# Refining a minibinder against a Defence against restriction A protein

The target was a Defence against restriction A N-terminal domain-containing protein from Moraxellaceae, possibly just one domain of it. Its site combined a strand surface with helices whose exposed hydrophobic side chains lay among charged ones.

Target sequence: MKLSEITEKTSLVSDFVKRLAKTARQQVVVVDVLRVSRVSGASARPVHIALDGGQVVKLYIREAPESDQPDGLDIFRIDINSKTQPTTGDFDNSYKPSFNASVDEIAKLVSQGQKAFSARRARAQVTRTKRNRAPANKAQTLKSLLEEAAELDKVITVKTKEKQDLEAQLEKVKQQNAA

The starting minibinder had 66 residues and two helices joined by a loop.

Starting binder: SRAALRRAYRRIRRRLRRAQRRFLRLFVEYDADPGAFSGEEQALIFPTHDALNHVNRRLIVLAAGD

Modelled complex:
């Protein structure tokens, strides 16, 4: 499989995400598949996995046509936020843990680091640093995203009520037919 | 109608995922270099994060049983 063909539905990605979420006992907020770029001297497809605890797991996928992997793909680097972690591709020739064992180790590190991550985040919010950058409309983008979230929340409230009313009507009909 | 609810769910999910991806790219930058963000921008990071996560959890509940 070519790197440009990778999506969040690609089995290597979806299996990693599903097992990570289950083992870390966190929900996946979003999976972002970035453009092919140079990473650690290789062409890679970065995949960012946002978890509801606020941590981000970053996968770096390369083509590995000689591997036993079904798609000829290999995760050769994994970061938790900004820290690179060991991967199956970086172990010596005498040890190659299973795909599931590698995912479970990353999930363990996410869970173990959650408290320290939350504390570091809280300290950063108190300590504000000013750095001049070219105008990028980050504040306007964040405001528009916050507004979109509020709008979607309103729509979900309306649709939740509609679903509840529909379910109540279906249950009433079901009980009438059973009697 | 049930078909209308399914269409609405798919539309909401598409909008939410677009917003989540846009936010994630800023959030990854923030985590790597908070000093690159102004005071106003830093003040908006966590409210936006929490608002999008809240919507996501509500959407999961709305989709349950479908």
């Amino acid at each position: 499989m070519k790197l440009s063909e990778i999506t969040e539905k690609t089995s290597l990605v979806s299996d990693f995400v599903k097992r990570l979420a289950k083992t870390a006992r966190q929900q996946v907020v979003v999976v972002d598949v970035l453009r092919v770029s140079r990473v650690s001297g290789a062409s890679a497809r970065p995949v960012h996995i946002a978890l509801d605890g606020g941590q981000v797991v970053k996968l770096y996928i390369r083509e590995a046509p000689e591997s036993d992997q079904p798609d000829g793909l290999d995760i050769f680097r994994i970061d938790i936020n900004s820290k690179t972690q060991p991967t199956t591709g970086d172990f010596d020739n005498s040890y190659k843990p299973s795909f599931n064992a590698s995912v479970d180790e990353i999930a363990k590190l996410v869970s173990q680091g959650q408290k320290a991550f939350s504390a570091r985040r809280a300290r950063a919010q108190v300590t504000r640093t000013k750095r001049n950058r070219a105008p990028a409309n980050k504040a306007q983008t964040l405001k528009s995203l916050l507004e979109e979230a509020a709008e979607l929340d309103k729509v979900i409230t309306v649709k939740t009520k509609e679903k509840q009313d529909l379910e109540a009507q279906l249950e009433k009909v079901k009980q009438q037919n059973a009697a | 109608s049930r078909a209308a609810l399914r269409r609405a769910y798919r539309r909401i999910r598409r909008r939410l995922r677009r917003a989540q991806r846009r936010f994630l790219r800023l959030f990854v930058e923030y985590d790597a270099d908070p000093g690159a963000f102004s005071g106003e921008e830093q003040a908006l990071i966590f409210p936006t994060h929490d608002a999008l996560n809240h919507v996501n959890r509500r959407l999961i509940v709305l989709a349950a049983g479908d």

All structures and outcomes here came from a prediction model, and none was measured at the bench. Each design made replacements in the incumbent, the best binder so far, and was compared with it.

## R15M and E40R

Binder Arg15, in the first helix, paired with target Glu148 and lay against Leu152. Binder Glu40, in the second, touched target Ala139 and paired with Lys143. Replacing both was predicted to be harmless, but the starting design remained the incumbent. Met15 kept the leucine contact, while Arg40 put like charge near the lysine. Binder Arg22 picked up target Glu148, perhaps compensating.

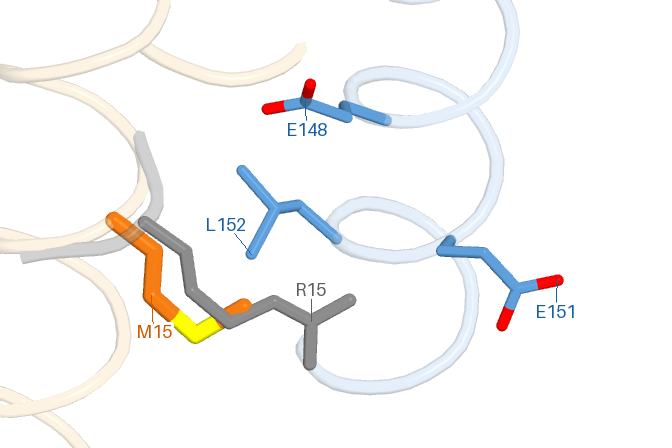
R15M beside target Glu148, Glu151 and Leu152, with the old side chain gray, the new one orange and target residues blue. Only one of the repeated predictions is pictured each time, with dashes for its possible hydrogen bonds; some don't hold up in repeat predictions, and the text doesn't count them.

## E41F and F46R

In the binder's second helix, Glu41 rested on target Lys138 and Ala139, and Phe46 on target Arg121 and Gln125. By the model, this design was far less likely to bind. No reliable pose emerged. An arginine facing target Arg121 could have been repelled, though the replacements were not separated.

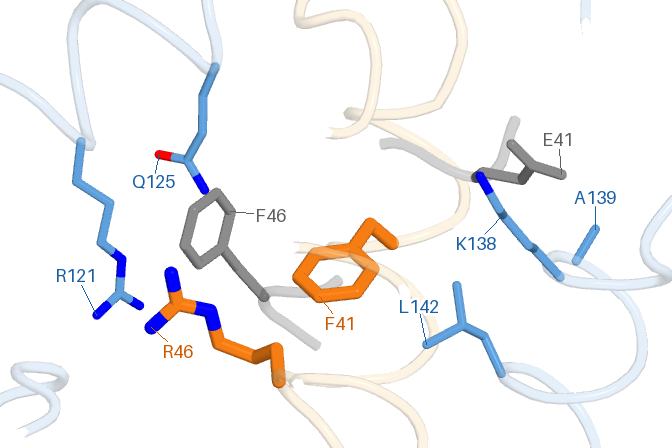
E41F and F46R laid onto the earlier pose, near target Arg121, Gln125, Lys138 and Ala139.

## Q20W and F46L

Binder Gln20 lay across target strand residues Val29 and Val30, and Phe46 was again replaced. Predicted binding was essentially unchanged. Trp20 covered the same valines, and Leu46 retained only target Gln125, while binder Phe27 reached target Arg121. The larger ring apparently found little extra surface to bury.

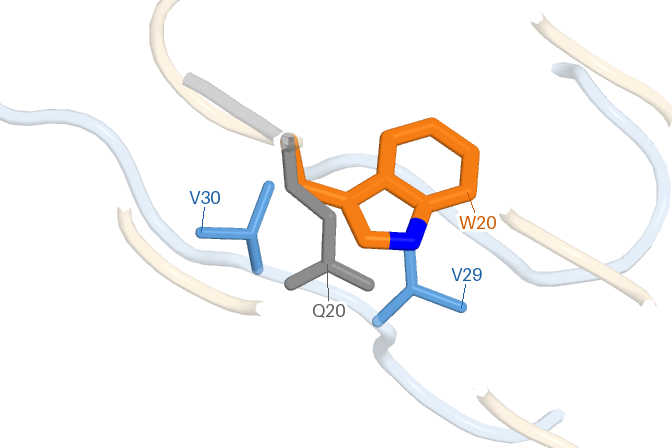
Q20W beside target Val29 and Val30.

## L26W and H54N

Binder Leu26 sat against target Thr141 and Leu142, and binder His54 hydrogen-bonded to target Asp153. The model found the pair neither helpful nor harmful. Trp26 extended to target Lys138, but Asn54 only grazed the aspartate, and binder Arg58 and Leu59 lost some packing. Gains and losses may have cancelled.

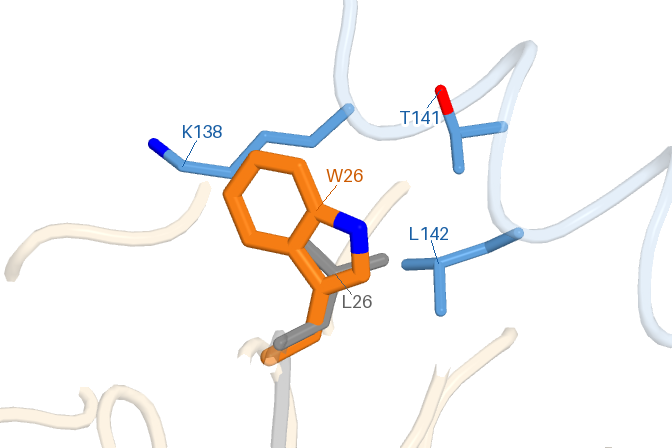
L26W with target Lys138, Thr141 and Leu142.

## R17K and A32E

Along the binder's first helix, Arg17 formed a salt bridge with target Glu8, while Ala32 just brushed target Ser82. These replacements were predicted to strengthen binding, and the design became the incumbent. Lys17 preserved the existing bridge, and Glu32 made a new one to target Lys58. That added charge pair, where alanine had offered little, was the likelier source of the gain.

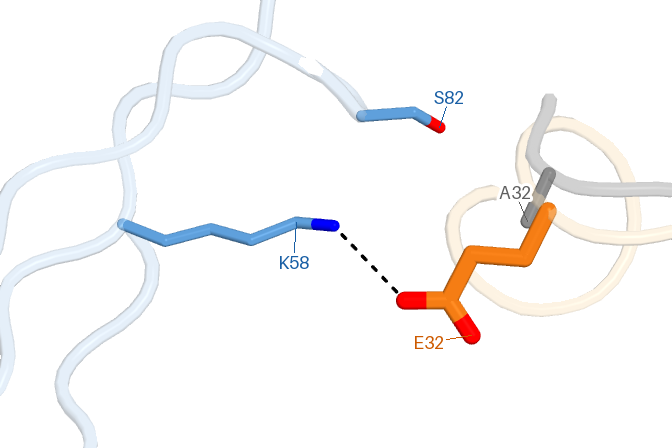
A32E near target Lys58 and Ser82.

## S38A and E40N

Ser38, in the binder's loop, had only glancing contact with target Arg131 and Arg133; binder Glu40 still met target Ala139 and Lys143. Predicted binding weakened sharply, and the model could not place the binder with confidence. Losing the Lys143 bridge was a poor explanation, since E40R had been tolerated. Serine may have helped start the second helix, but the contacts did not settle this.

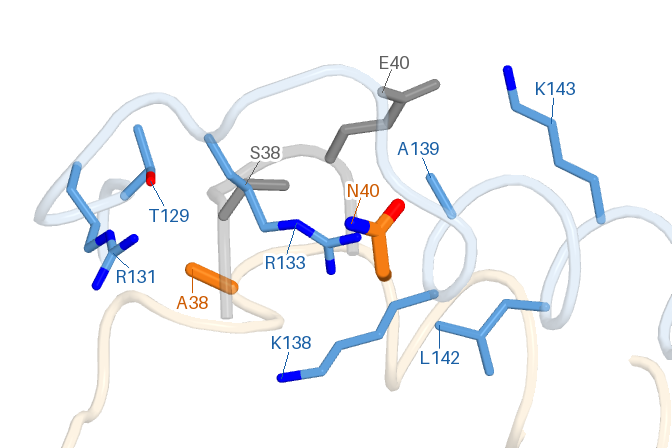
S38A and E40N laid onto the earlier pose, near target Arg131, Arg133, Ala139 and Lys143.

## R57F and L59I

On the binder's second helix, Arg57 had no consistent partner and Leu59 skimmed target Ile156. The design was about as likely to bind as the incumbent, by the model. Phe57 also found no steady partner. Ile59 settled against the isoleucine, but binder Leu62 lost target Lys159, suggesting that packing had merely been redistributed.

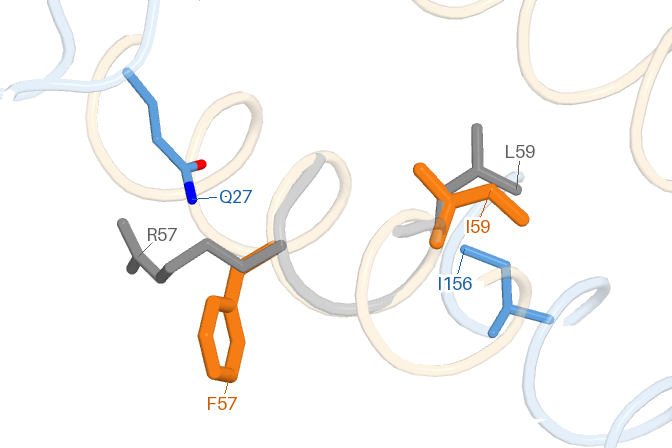
L59I and R57F with target Gln27 and Ile156.

## Q42E and A51L

Binder Gln42 hovered at the edge of target Arg128 and Thr129, and binder Ala51 scarcely reached target Leu146 and Ala149. The pair was predicted to be helpful and joined R17K and A32E in a new incumbent.

Glu42 formed salt bridges with target Arg120 and Arg131 and touched Ala124. Leu51 packed against target Leu146, Ala149 and Ala150, while binder Phe46 gained target Phe117, Arg120 and Ala124. An acid among arginines and a larger aliphatic group on a hydrophobic helix face both made chemical sense, so neither could take sole credit.

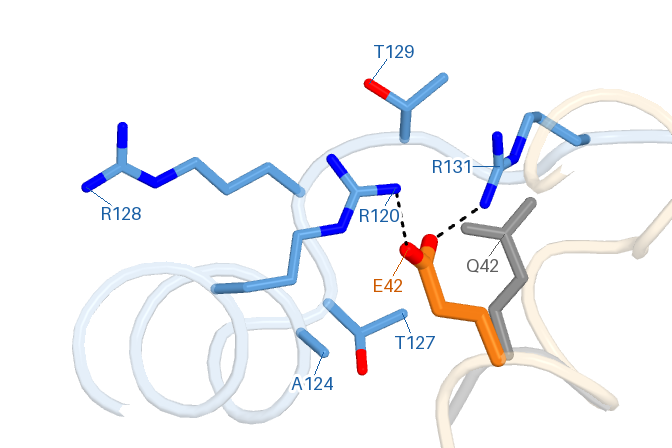
Q42E among target Arg120, Ala124, Arg128, Thr129 and Arg131.

## E41Y and F46Y

Binder Glu41 still lay on target Lys138 and Ala139, and binder Phe46 now nestled among target Phe117, Arg120, Arg121 and Ala124. Tyrosine at both positions was predicted to weaken binding greatly. The pose shifted: Tyr41 met target Gly54, Tyr46 hydrogen-bonded to the backbone of target Asp52, and the binder's first helix lost hydrophobic contacts. The added hydroxyl at 46 may have fitted poorly in the original niche.

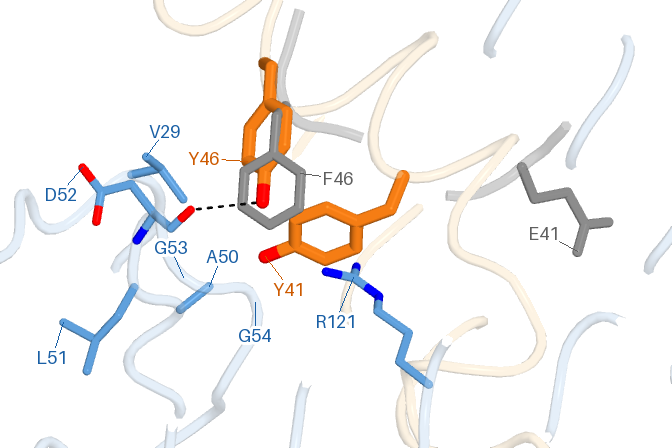
E41Y and F46Y near target Asp52, Gly54 and Arg121, with the old binder laid onto the new pose.

## L16A and F27L

Binder Leu16 packed against target Leu152, and binder Phe27 against target Gly54, Val56 and Phe117. Shrinking both made the design less likely to bind, by the model. Ala16 hardly reached its partner, and Leu27 lost the glycine contact. Reduced hydrophobic burial along the first helix probably accounted for the decline.

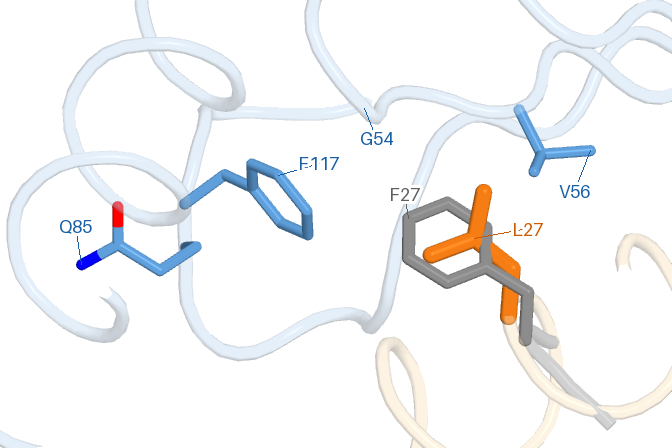
F27L beside target Gly54, Val56 and Phe117.

## F46V and R57K

Binder Phe46 occupied its niche between target Phe117 and Ala124, whereas binder Arg57 only brushed target Asp52. The replacements were predicted to be harmful. Lys57 remained peripheral, but Val46 kept only target Arg121. Valine, short and less suited to helices, was the likelier cause; the longer leucine had been tolerated before this niche was so fully engaged.

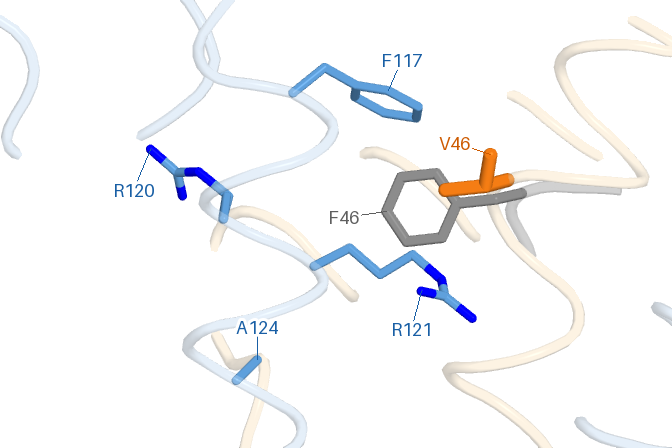
F46V with target Phe117, Arg120, Arg121 and Ala124.

## R15Q and Y30M

Binder Arg15 contacted target Glu148 and Leu152, while binder Tyr30 touched target Thr84 and hydrogen-bonded to Arg120. Weaker binding was predicted. Gln15 kept the leucine, Met30 had no persistent contact, and binder Glu42 and Phe46 lost packing. Since R15M had surrendered the same salt bridge harmlessly, suspicion fell more on losing the tyrosine.

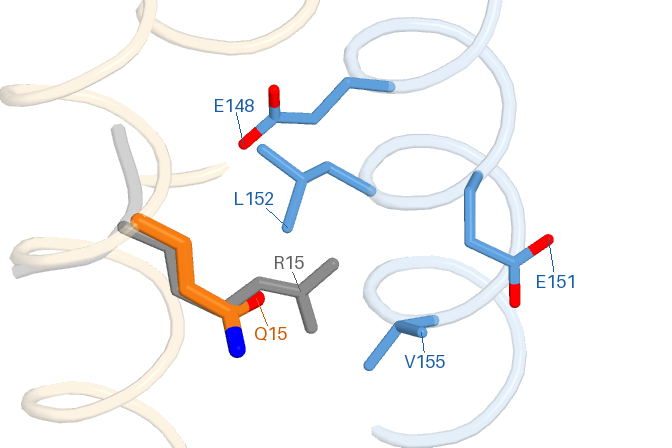
R15Q near target Glu148, Glu151, Leu152 and Val155.

## R22K and L24F

Binder Arg22 leaned on target Leu145, and binder Leu24 fitted against target Val30, Ala50 and Val56. The model judged this design less likely to bind. Lys22 retained its contact, but Phe24 exchanged target Val30 for Val29, and binder Phe27 lost target Val56. The bulkier ring may have disturbed the fit against the strands.

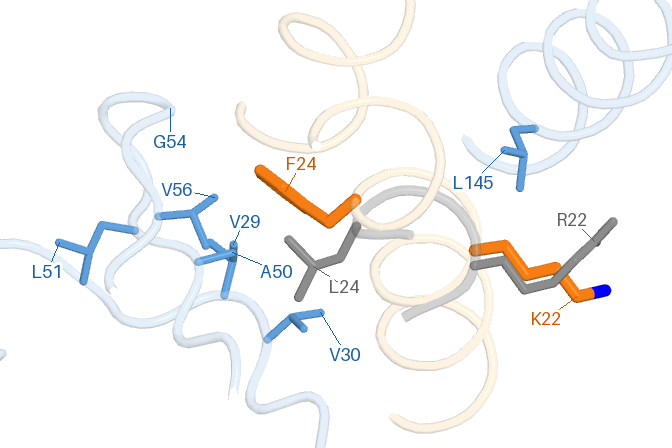
L24F and R22K with target Val29, Val30, Ala50, Val56 and Leu145.

## R21Y and E41A

Binder Arg21 paired with target Glu8, lay over Val30 and Asp32, and hydrogen-bonded to the Val31 backbone. Binder Glu41 touched target Lys138 and Ala139. The predicted effect was very harmful, with no dependable pose. Tyrosine could not supply arginine's charge at this acidic patch, a plausible reason, although truncating residue 41 may also have contributed.

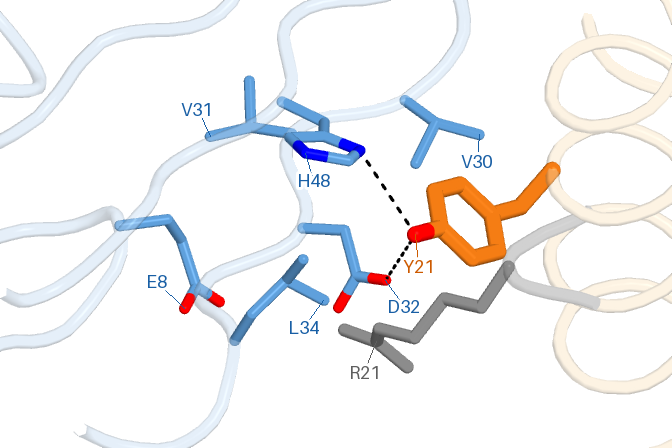
R21Y near target Glu8, Val30, Val31 and Asp32.

## D31L and E41Y

Binder Asp31 hydrogen-bonded to target Asn81 and Thr84 and to nearby backbone, including that of Ser82. Binder Glu41 again started against target Lys138 and Ala139. By the model, this design was more likely to bind, and both replacements entered the incumbent.

Leu31 packed against target Val56, Asn81 and Phe117, and Tyr41 against target Lys138 and Leu142. Hydrophobic burial seemed to outweigh the lost hydrogen bonds, though either replacement could have driven the gain. That Tyr41 was accommodated here also pointed to F46Y as the trouble in the earlier tyrosine pair.

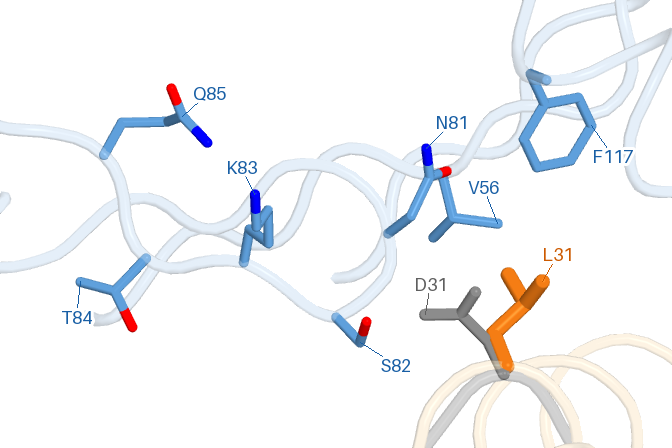
D31L among target Val56, Asn81, Ser82, Thr84 and Phe117.

## I12Q and E42D

Binder Ile12 rested on target Val155 and Ile156; binder Glu42 by now only grazed target Ala124. A large loss of binding was predicted. Gln12 contacted target Leu152 and Val155 but not Ile156, and Asp42 had no regular partner. A polar amide on this hydrophobic stripe was probably costly, and aspartate may also have destabilized the second helix.

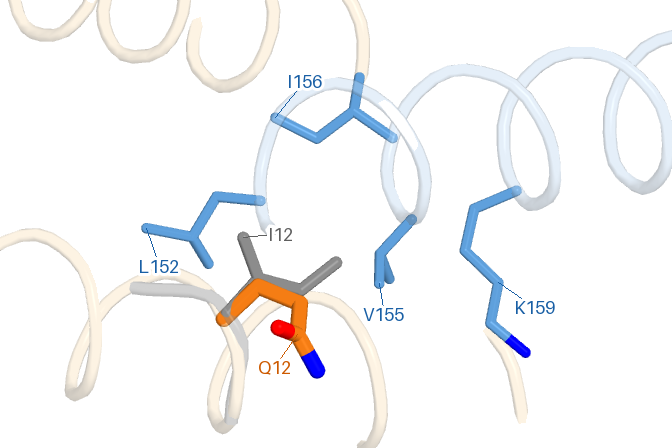
I12Q beside target Leu152, Val155, Ile156 and Lys159.

## R2L and L31F

Arg2, near the binder's amino terminus, made slight contact with target Leu166 and Leu170. Binder Leu31 sat between target Val56, Asn81 and Phe117. These replacements were predicted to weaken binding severely, leaving no trustworthy pose. Phenylalanine may have been too large for the space leucine filled, but R2L was not excluded.

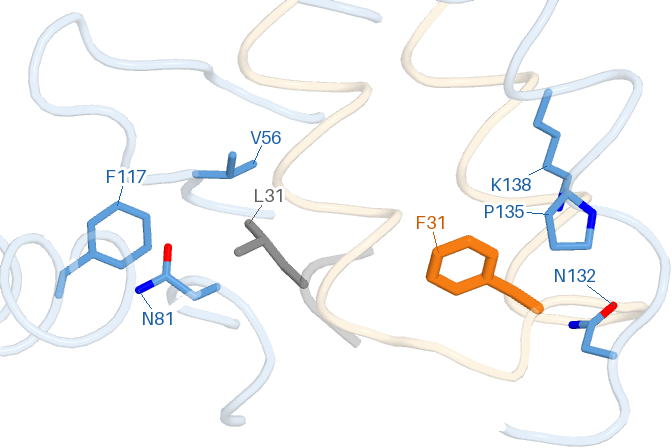
L31F laid onto the earlier pose, near target Val56, Asn81 and Phe117.

## The final design

The best design carried R17K, D31L, A32E, E41Y, Q42E and A51L. It was predicted to be far more likely to bind than the starting design, with a confidently modelled interface.

Final binder: SRAALRRAYRRIRRRLKRAQRRFLRLFVEYLEDPGAFSGEYEALIFPTHDLLNHVNRRLIVLAAGD

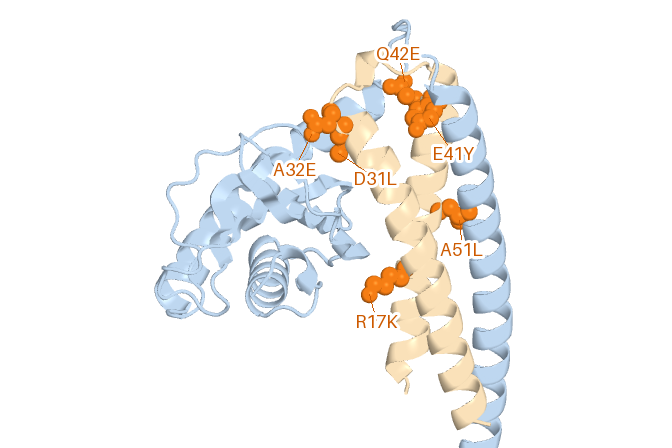
The final complex, with the target pale blue, the binder pale orange and side chains that differ from the start as orange spheres.

## What the predictions favored

The target's helical face favored hydrophobic partners: binder Ile12 and Leu16 on target Leu152, Val155 and Ile156; binder Phe23, Leu26, Tyr41, Leu44 and Ile45 around target Leu142; and binder Leu51 beside target Leu146 and Ala149. Near target Val56, the predictions favored leucine at binder positions 24 and 31 and phenylalanine at 27. Binder Phe46 suited the surface by target Arg121, with Tyr30 also worth retaining.

Complementary charges bordered this packing. Binder Lys17, Arg21 and Arg25 faced target Glu8 and Asp32, binder Arg58 met target Asp153, and binder Glu29 and Glu32 paired with target Lys138 and Lys58. The salt bridges from binder positions 15 and 40 appeared dispensable.

Because replacements came in pairs, the cautions remained inferences. The predictions argued against making binder position 12 polar, shrinking 16 and 27, placing phenylalanine at 24 or 31, removing the charge at 21, changing 38 and 40 together, and putting arginine, tyrosine or valine at 46.